The target is a HIT domain-containing protein from the Terrabacteria group.

Target sequence: MDNCIFCKIISGDIPSSVLYEDEAFKVIMDISPAAKGHAIIIPKKHFANLFELEDDFANKLLIVAKKVAKAMKKELECDGINLLQNNGEAAGQSVFHIHFHLIPRYHDDKVKITWTPGQYKDGEAKELADKIARHIS

Starting nanobody, numbered sequentially along the chain: QVQLQESGGGLVQAGGSLRLSCAASGFTFDDLFEGWYRQAPGKEREFVAWIYIGGYIMYADSVKGRFTISRDNAKNTVYLQMNSLKPEDTAVYYCARFELRRGELSEYWGQGTQVTVSS

Predicted starting complex, target first:
């Protein structure tokens, strides 16, 4: 797509630091990283979000993420790794070509991926689960 | 709107040097990317040198060690210093800026400047 930065990175029109590539995915370094070593897994076909992602790409994603995450842990000796994917502006998605972040984490680092835990009333979690489950096809 | 003007092209003998300039006018936006591309006759356009917003620089393998990209923010100008020029560097050189705003990419291109390296 002409106005998609990730499509232009896939085509090579915009340069990137590639650390892994196969027929379905390109994995690049994020140049404004949350932590040094922050990588982005990008499908070579344009899908806006998880709802549009084709099953063939979905099936291959975790294999690629696993390969890259293992290499990242070996090289960086990080204490943890986030695999993060955002859908919609409210969840922090800013480029509408689906991409999966691999973010190396260290104890006491300054990366802010967190929330304040809430609570359910008696029976509320089950009731909501049943309501959501009715829409799964 | 951003307008780009290249200058500094010309004819030079192999082993020589040229310095290209790309002056921008108009409004500048956050999240601009800028760089140099080239296109030889009958070939596809290829990137030459690139500066990302944070100052991270990339070069094509074919020019690494010979070309240097730099930026003068006060003059809103990007430079490409080309040393040890070879006949295969002959091409039209284009300055480009890319703007990412609300997830959408806009492209701005100069008119191109001819660089000819004679043997």
């Amino acid at each position: 797509m002409d106005n998609c930065i990730f499509c232009k990175i896939i085509s090579g029109d915009i340069p990137s630091s590639v650390l892994y590539e196969d027929e379905a995915f390109k994995v690049i370094m994020d140049i404004s990283p949350a932590a040094k070593g922050h990588a982005i897994i990008i499908p070579k076909k344009h899908f806006a979000n998880l709802f549009e992602l084709e099953d063939d790409f979905a099936n291959k994603l975790l294999i690629v993420a696993k390969k890259v995450a293992k290499a990242m842990k070996k090289e960086l000796e990080c204490d943890g790794i986030n695999l993060l994917q955002n859908n919609g502006e409210a969840a922090g998605q800013s480029v509408f070509h689906i991409h999966f972040h691999l973010i190396p984490r260290y104890h006491d680092d300054k990366v802010k991926i967190t929330w304040t835990p809430g609570q359910y009333k008696d029976g509320e979690a089950k009731e909501l689960a049943d309501k959501i489950a009715r829409h799964i096809s | 709107q951003v307008q780009l003007q290249e200058s500094g092209g010309g004819l030079v003998q192999a082993g020589g040097s040229l310095r290209l300039s790309c002056a921008a006018s108009g409004f500048t936006f956050d999240d601009l990317f800028e760089g140099w591309y080239r296109q030889a006759p009958g070939k596809e356009r290829e990137f030459v040198a690139w500066i990302y917003i944070g100052g991270y620089i990339m070069y094509a393998d074919s020019v690494k060690g010979r070309f240097t990209i730099s930026r003068d923010n006060a003059k809103n100008t990007v430079y490409l210093q080309m040393n040890s020029l070879k006949p295969e560097d002959t091409a039209v050189y284009y300055c480009a800026r890319f703007e990412l705003r609300r997830g959408e990419l806009s492209e701005y291109w100069g008119q191109g400047t001819q660089v000819t390296v004679s043997s």

Every structure and binding outcome described here comes from computational prediction, not from measurement.

## Mutant 1

In the binder's CDR3, Glu104 grazes target Asn3, while Leu105 shares a backbone hydrogen bond with Asn3 and packs against Asn3, Ile5 and Lys8. What do E104R and L105K do?

Result: The mutant is predicted to bind far worse, so the starting design remains the parent sequence. The model cannot place it reliably on the target. Lost hydrophobic packing and added positive charge near target Lys8 may both contribute.

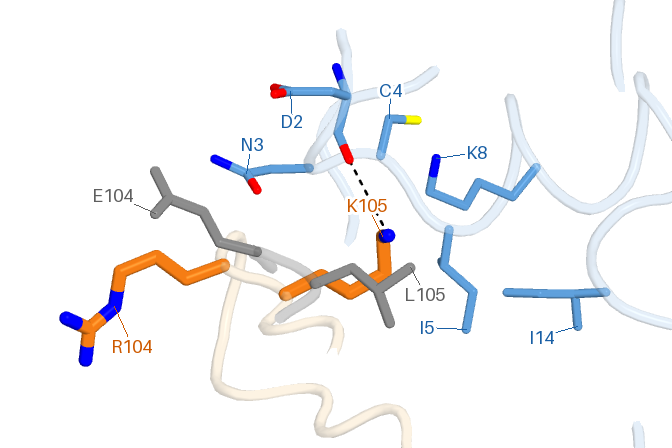
E104R and L105K, with old side chains gray, new ones orange, and target residues including Asn3, Ile5 and Lys8 blue. Each close-up shows one of several predicted models, with close polar atoms joined by dashes; some don't hold up in repeat predictions, and the text doesn't count them.

## Mutant 2

Binder Leu100 and Leu105 both lie against target Ile5, with Leu105 also reaching Asn3 and Lys8. How do L100W and L105N fare?

Result: This pair is less likely to bind, by the model. Trp100 touches target Ile5 and Val95, but Asn105 only packs against Asn3. Binder Phe98 gains contact with target Lys8, and binder Arg102 forms a salt bridge with target Glu89. These gains may not repay what the leucine at 105 supplies.

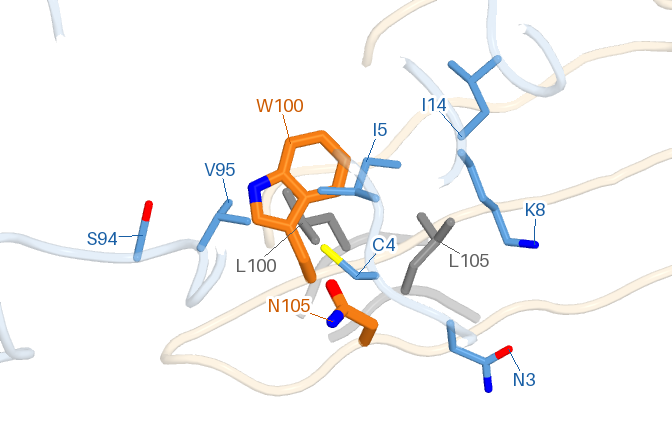
L100W and L105N beside target Asn3, Ile5, Lys8 and Val95.

## Mutant 3

Trp50 in the binder's CDR2 covers target Ile14 and Pro15, and binder Leu100 meets Ile5. What follows from W50I and L100M?

Result: The mutant is predicted to bind better and becomes the parent sequence. Ile50 keeps only Pro15, while Met100 still meets Ile5. The contacts do not explain the gain, and neither change can be credited alone.

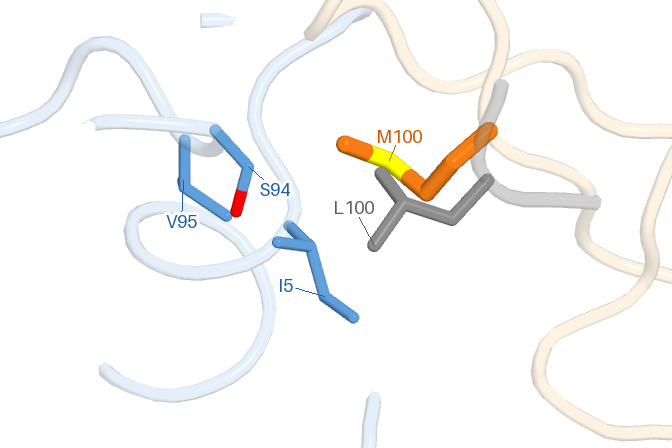
L100M with target Ile5, Ser94 and Val95.

## Mutant 4

Binder Met58, in CDR2, rests on target Pro15 and Ser16, and Phe98, in CDR3, rests on target Ile14. What happens with M58S and F98I?

Result: By the model, binding is far less likely, and no dependable bound arrangement emerges. Shrinking both side chains plausibly removes nonpolar cover from this target loop. The parent sequence stays.

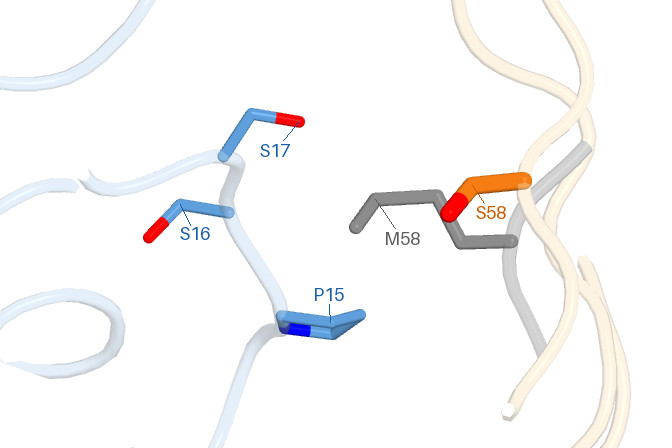
M58S with target Pro15, Ser16 and Ser17.

## Mutant 5

Binder Gly103, in CDR3, only brushes target Asn3, Ser94 and Phe96, while binder Met58 contacts Pro15 and Ser16. What is the effect of M58K with G103Y?

Result: The pair is predicted to bind far worse. Lys58 keeps Pro15 but loses Ser16. Tyr103 hydrogen-bonds to target Glu89 and packs against it, Ser94 and Phe96, and binder Leu105 picks up target Cys4. A charge at 58, the loss of glycine's flexibility, or both may outweigh the added contacts.

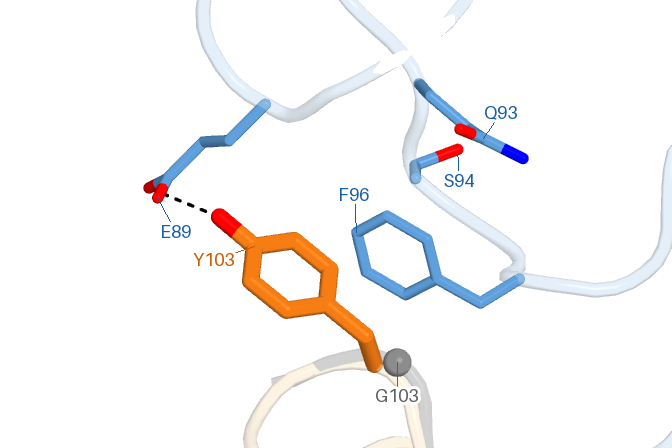
G103Y among target Glu89, Gln93, Ser94 and Phe96.

## Mutant 6

In the binder's CDR3, Met100 touches target Ile5, and Glu107 lies against target Lys8 in a salt bridge. What comes of M100G and E107D?

Result: The model makes this mutant much less likely to bind. Neither new residue holds a lasting contact with the target. Glycine has no side chain to cover Ile5 and aspartate has a shorter reach, which probably loosens the hold on this helix.

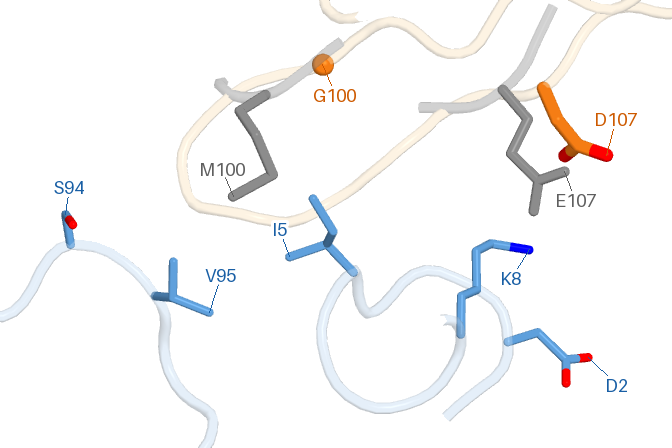
M100G and E107D near target Ile5 and Lys8.

## Mutant 7

What if E104Y and L105W replace binder Glu104, which skims target Asn3, and Leu105, which bonds to the Asn3 backbone and contacts Asn3, Ile5 and Lys8?

Result: The mutant is predicted to bind worse. Tyr104 finds no stable partner. Trp105 contacts target Asn3, Ile5 and Ile14 but loses Lys8 and the backbone bond. Binder Phe98 also loses Ile14, suggesting that the bulky indole crowds it out.

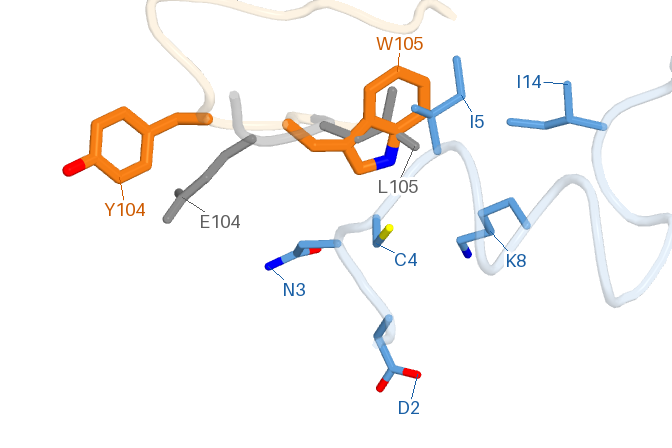
E104Y and L105W with target Asn3, Ile5, Lys8 and Ile14.

## Mutant 8

In the parent sequence, Phe33 of CDR1 sits against target Ile14. How does F33L compare?

Result: It is predicted to bind about as well, and the change is not kept. Leu33 still meets Ile14, and binder Leu105 adds target Cys4. A nonpolar side chain seems sufficient at 33 without a ring.

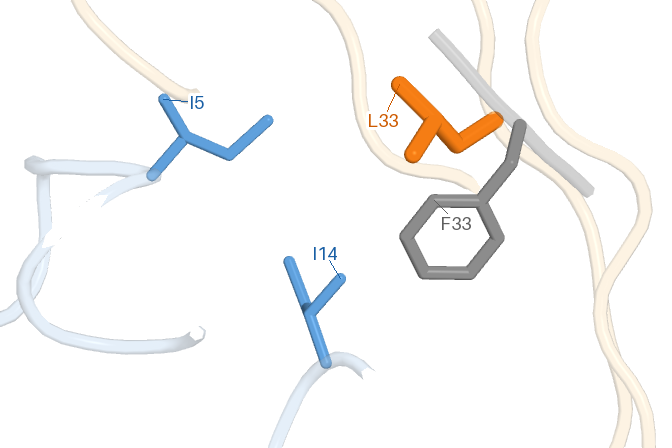
F33L beside target Ile5 and Ile14.

## Mutant 9

Binder Leu32, in CDR1, touches target Ile5, and binder Ile50 touches Pro15. Where do L32V and I50F lead?

Result: Binding is about equally likely, by the model, and the parent sequence stands. Val32 loses steady contact, Phe50 spans target Ile14 and Pro15, and binder Leu105 gains target Cys4. The gains and loss may cancel, or each may matter little.

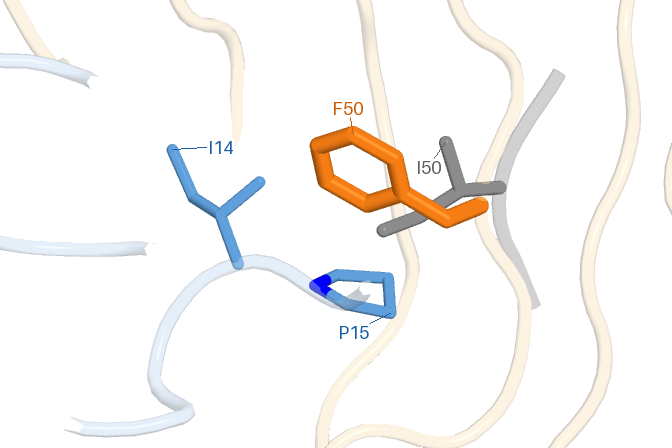
I50F with target Ile14 and Pro15.

## Mutant 10

Tyr52 in the binder's CDR2 leans on target Ile31. What does Y52L do?

Result: Predicted binding is essentially unchanged, and the parent sequence keeps tyrosine. Leu52 also reaches Ile31, so this contact appears to depend on nonpolar surface more than on the ring or hydroxyl.

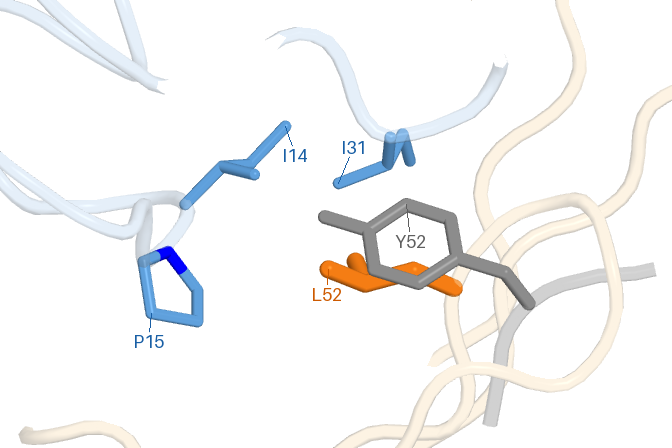
Y52L with target Ile14, Pro15 and Ile31.

## Mutant 11

Binder Gly54, in CDR2, has no consistent contact with the target. How does G54N fare?

Result: This mutant is predicted to bind better and becomes the parent sequence. Asn54 hydrogen-bonds to the backbone of target Ile31 and to Ser32. An amide can both donate and accept hydrogen bonds, and it likely adds a polar anchor beside the existing packing on Ile31.

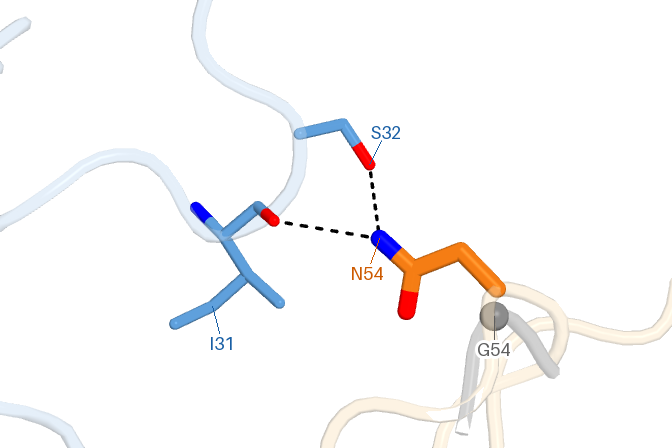
G54N beside target Ile31 and Ser32.

## Mutant 12

Binder Gly103 lightly touches target Asn3, Ser94 and Phe96, while binder Leu105 bonds to the Asn3 backbone and packs against Asn3, Cys4 and Ile5. What happens with G103Q and L105Q?

Result: The mutant is far less likely to bind, by the model. Gln103 contacts target Glu89, Ser94 and Phe96 and bonds to the Gln93 backbone. Gln105 hydrogen-bonds to Asn3 and the Ile5 backbone and touches Cys4 and Ile5. Binder Phe98 gains target Lys8, while binder Met100 leaves Ile5 for Ser94. The new polar bonds probably cannot compensate for an altered loop and poorer hydrophobic cover of Ile5.

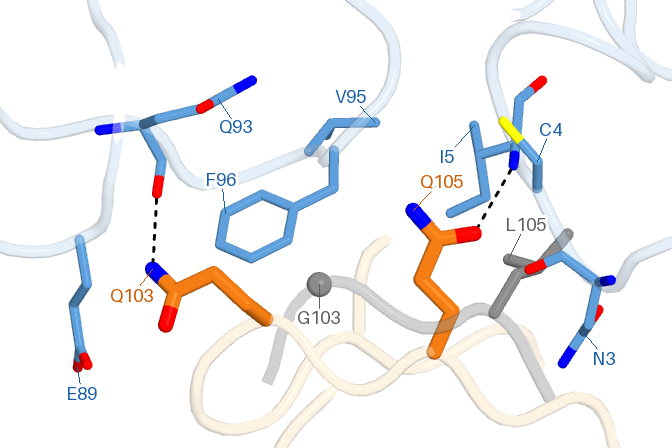
G103Q and L105Q with target Asn3, Ile5, Glu89, Gln93 and Phe96.

## Mutant 13

Binder Glu107 forms a salt bridge with target Lys8. What does E107D do alone?

Result: It is predicted to bind about as well as the parent sequence and is not adopted. Asp107 only grazes Lys8, so the salt bridge seems dispensable. This points to M100G, alone or through the combination, as the likelier problem in mutant 6.

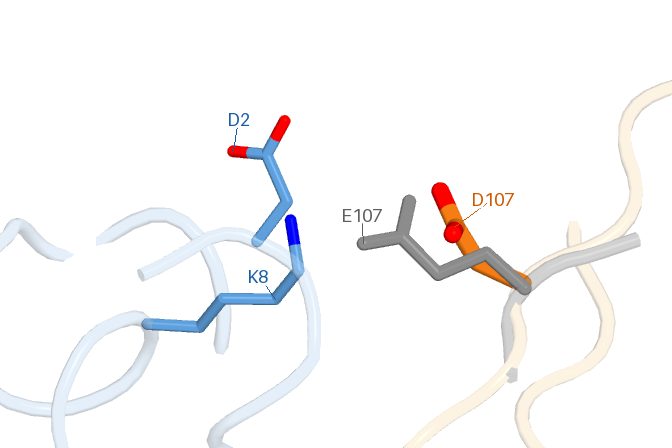
E107D near target Asp2 and Lys8.

## Mutant 14

Binder Phe98 lies against target Ile14. What is the effect of F98Y?

Result: The model finds binding about as likely as before, and Phe98 stays. Tyr98 keeps the Ile14 contact, suggesting that the ring does the work and the hydroxyl is tolerated.

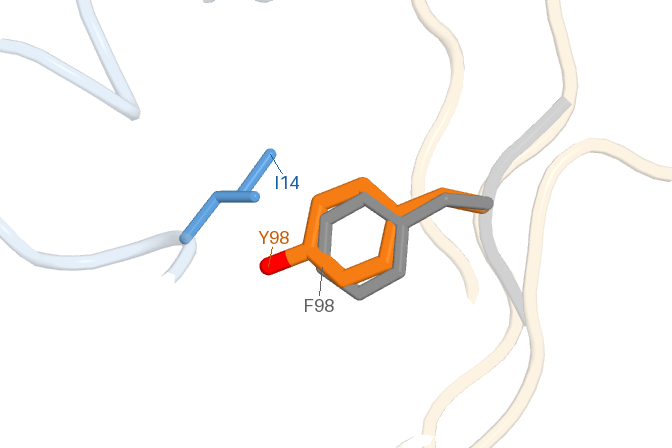
F98Y beside target Ile14.

## Mutant 15

In the binder's CDR1, Asp31 makes no lasting target contact and Phe33 meets target Ile14. What comes of D31P with F33L?

Result: The pair is predicted to bind better, and both changes enter the parent sequence. Leu33 keeps Ile14 and Pro31 has no steady partner, so contacts do not explain the gain. Since F33L alone is neutral in an earlier parent sequence, proline may help by restraining CDR1, perhaps jointly with leucine.

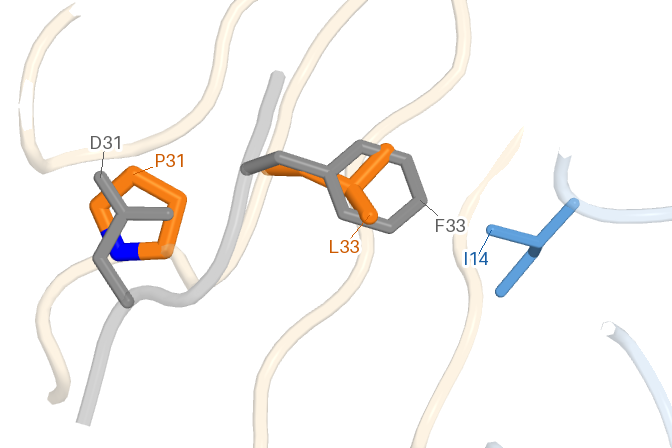
D31P and F33L with target Ile14.

## Mutant 16

Binder Leu105 bonds to the backbone of target Asn3 and packs against Asn3, Cys4, Ile5 and Lys8, while binder Glu107 pairs with Lys8. How do L105S and E107D compare?

Result: Together they are predicted to bind far worse. Ser105 keeps the backbone bond, adds hydrogen bonds to the Asn3 and Cys4 backbones, and packs only against Ile5. Asp107 retains the salt bridge. Binder Leu32 gains Ile5, and binder Gly103 gains a backbone bond to target Ser94. With E107D neutral alone earlier, lost leucine packing is the likelier cause.

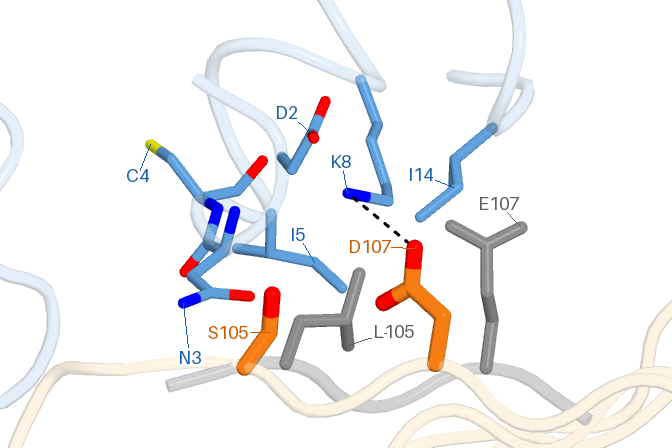
L105S and E107D among target Asn3, Cys4, Ile5 and Lys8.

## Mutant 17

Binder Gly103 makes only glancing contact with target Asn3, Ser94 and Phe96. What does G103I do?

Result: Binding becomes far less likely, by the model. Ile103 packs against Phe96, binder Leu32 gains target Ile5, and binder Arg102 forms a salt bridge with target Glu89. These contacts do not explain the drop. CDR3 may need a backbone shape that favors glycine, which would also fit the tyrosine and glutamine mutants.

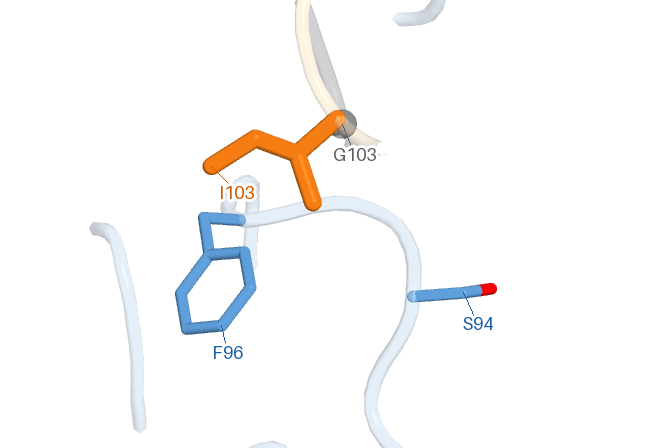
G103I beside target Ser94 and Phe96.

## Which design comes out best?

Mutant 15 is the best overall, carrying D31P, F33L, W50I, G54N and L100M. It is predicted to bind far better than the starting nanobody, and its interface is modelled with confidence.

Final sequence: QVQLQESGGGLVQAGGSLRLSCAASGFTFDPLLEGWYRQAPGKEREFVAIIYINGYIMYADSVKGRFTISRDNAKNTVYLQMNSLKPEDTAVYYCARFEMRRGELSEYWGQGTQVTVSS

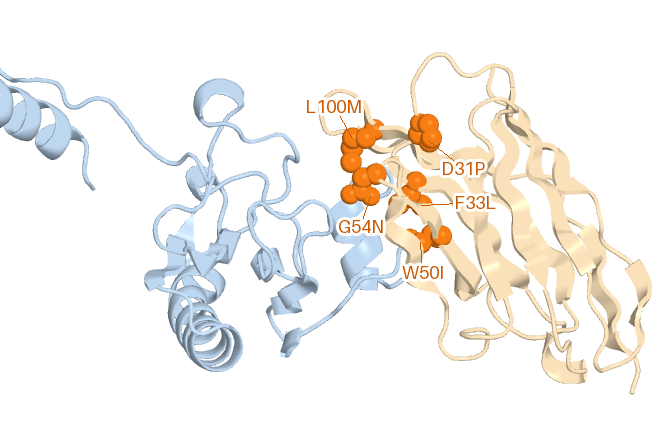
The whole final complex, with the target pale blue, the binder pale orange and side chains that differ from the start as orange spheres.

## What does this target want from a binder?

The predictions favor nonpolar cover around target Ile5, supplied by binder Met100 and Leu105, with the latter also bonding to the backbone of target Asn3. Every mutant with a charged, polar or bulkier residue at 105 is predicted to bind worse, though each carries a second change.

Along the target loop from Asp13 to Ser16, binder Leu33 and Phe98 cover Ile14, binder Phe47, Ile50 and Met58 cover Pro15, and binder Tyr37 bonds to the Asp13 backbone. Binder Tyr52 and Tyr56 pack against target Ile31, where the model favors adding the hydrogen bonds of binder Asn54. Proline at binder position 31 may help indirectly.

The model tolerates leucine or phenylalanine at binder position 33, leucine at 52, tyrosine at 98 and aspartate at 107. It favors keeping Gly103, even when a replacement makes more contacts. With less certainty, because the changes are paired, it also argues against serine or lysine at 58 and against removing the side chain at 100.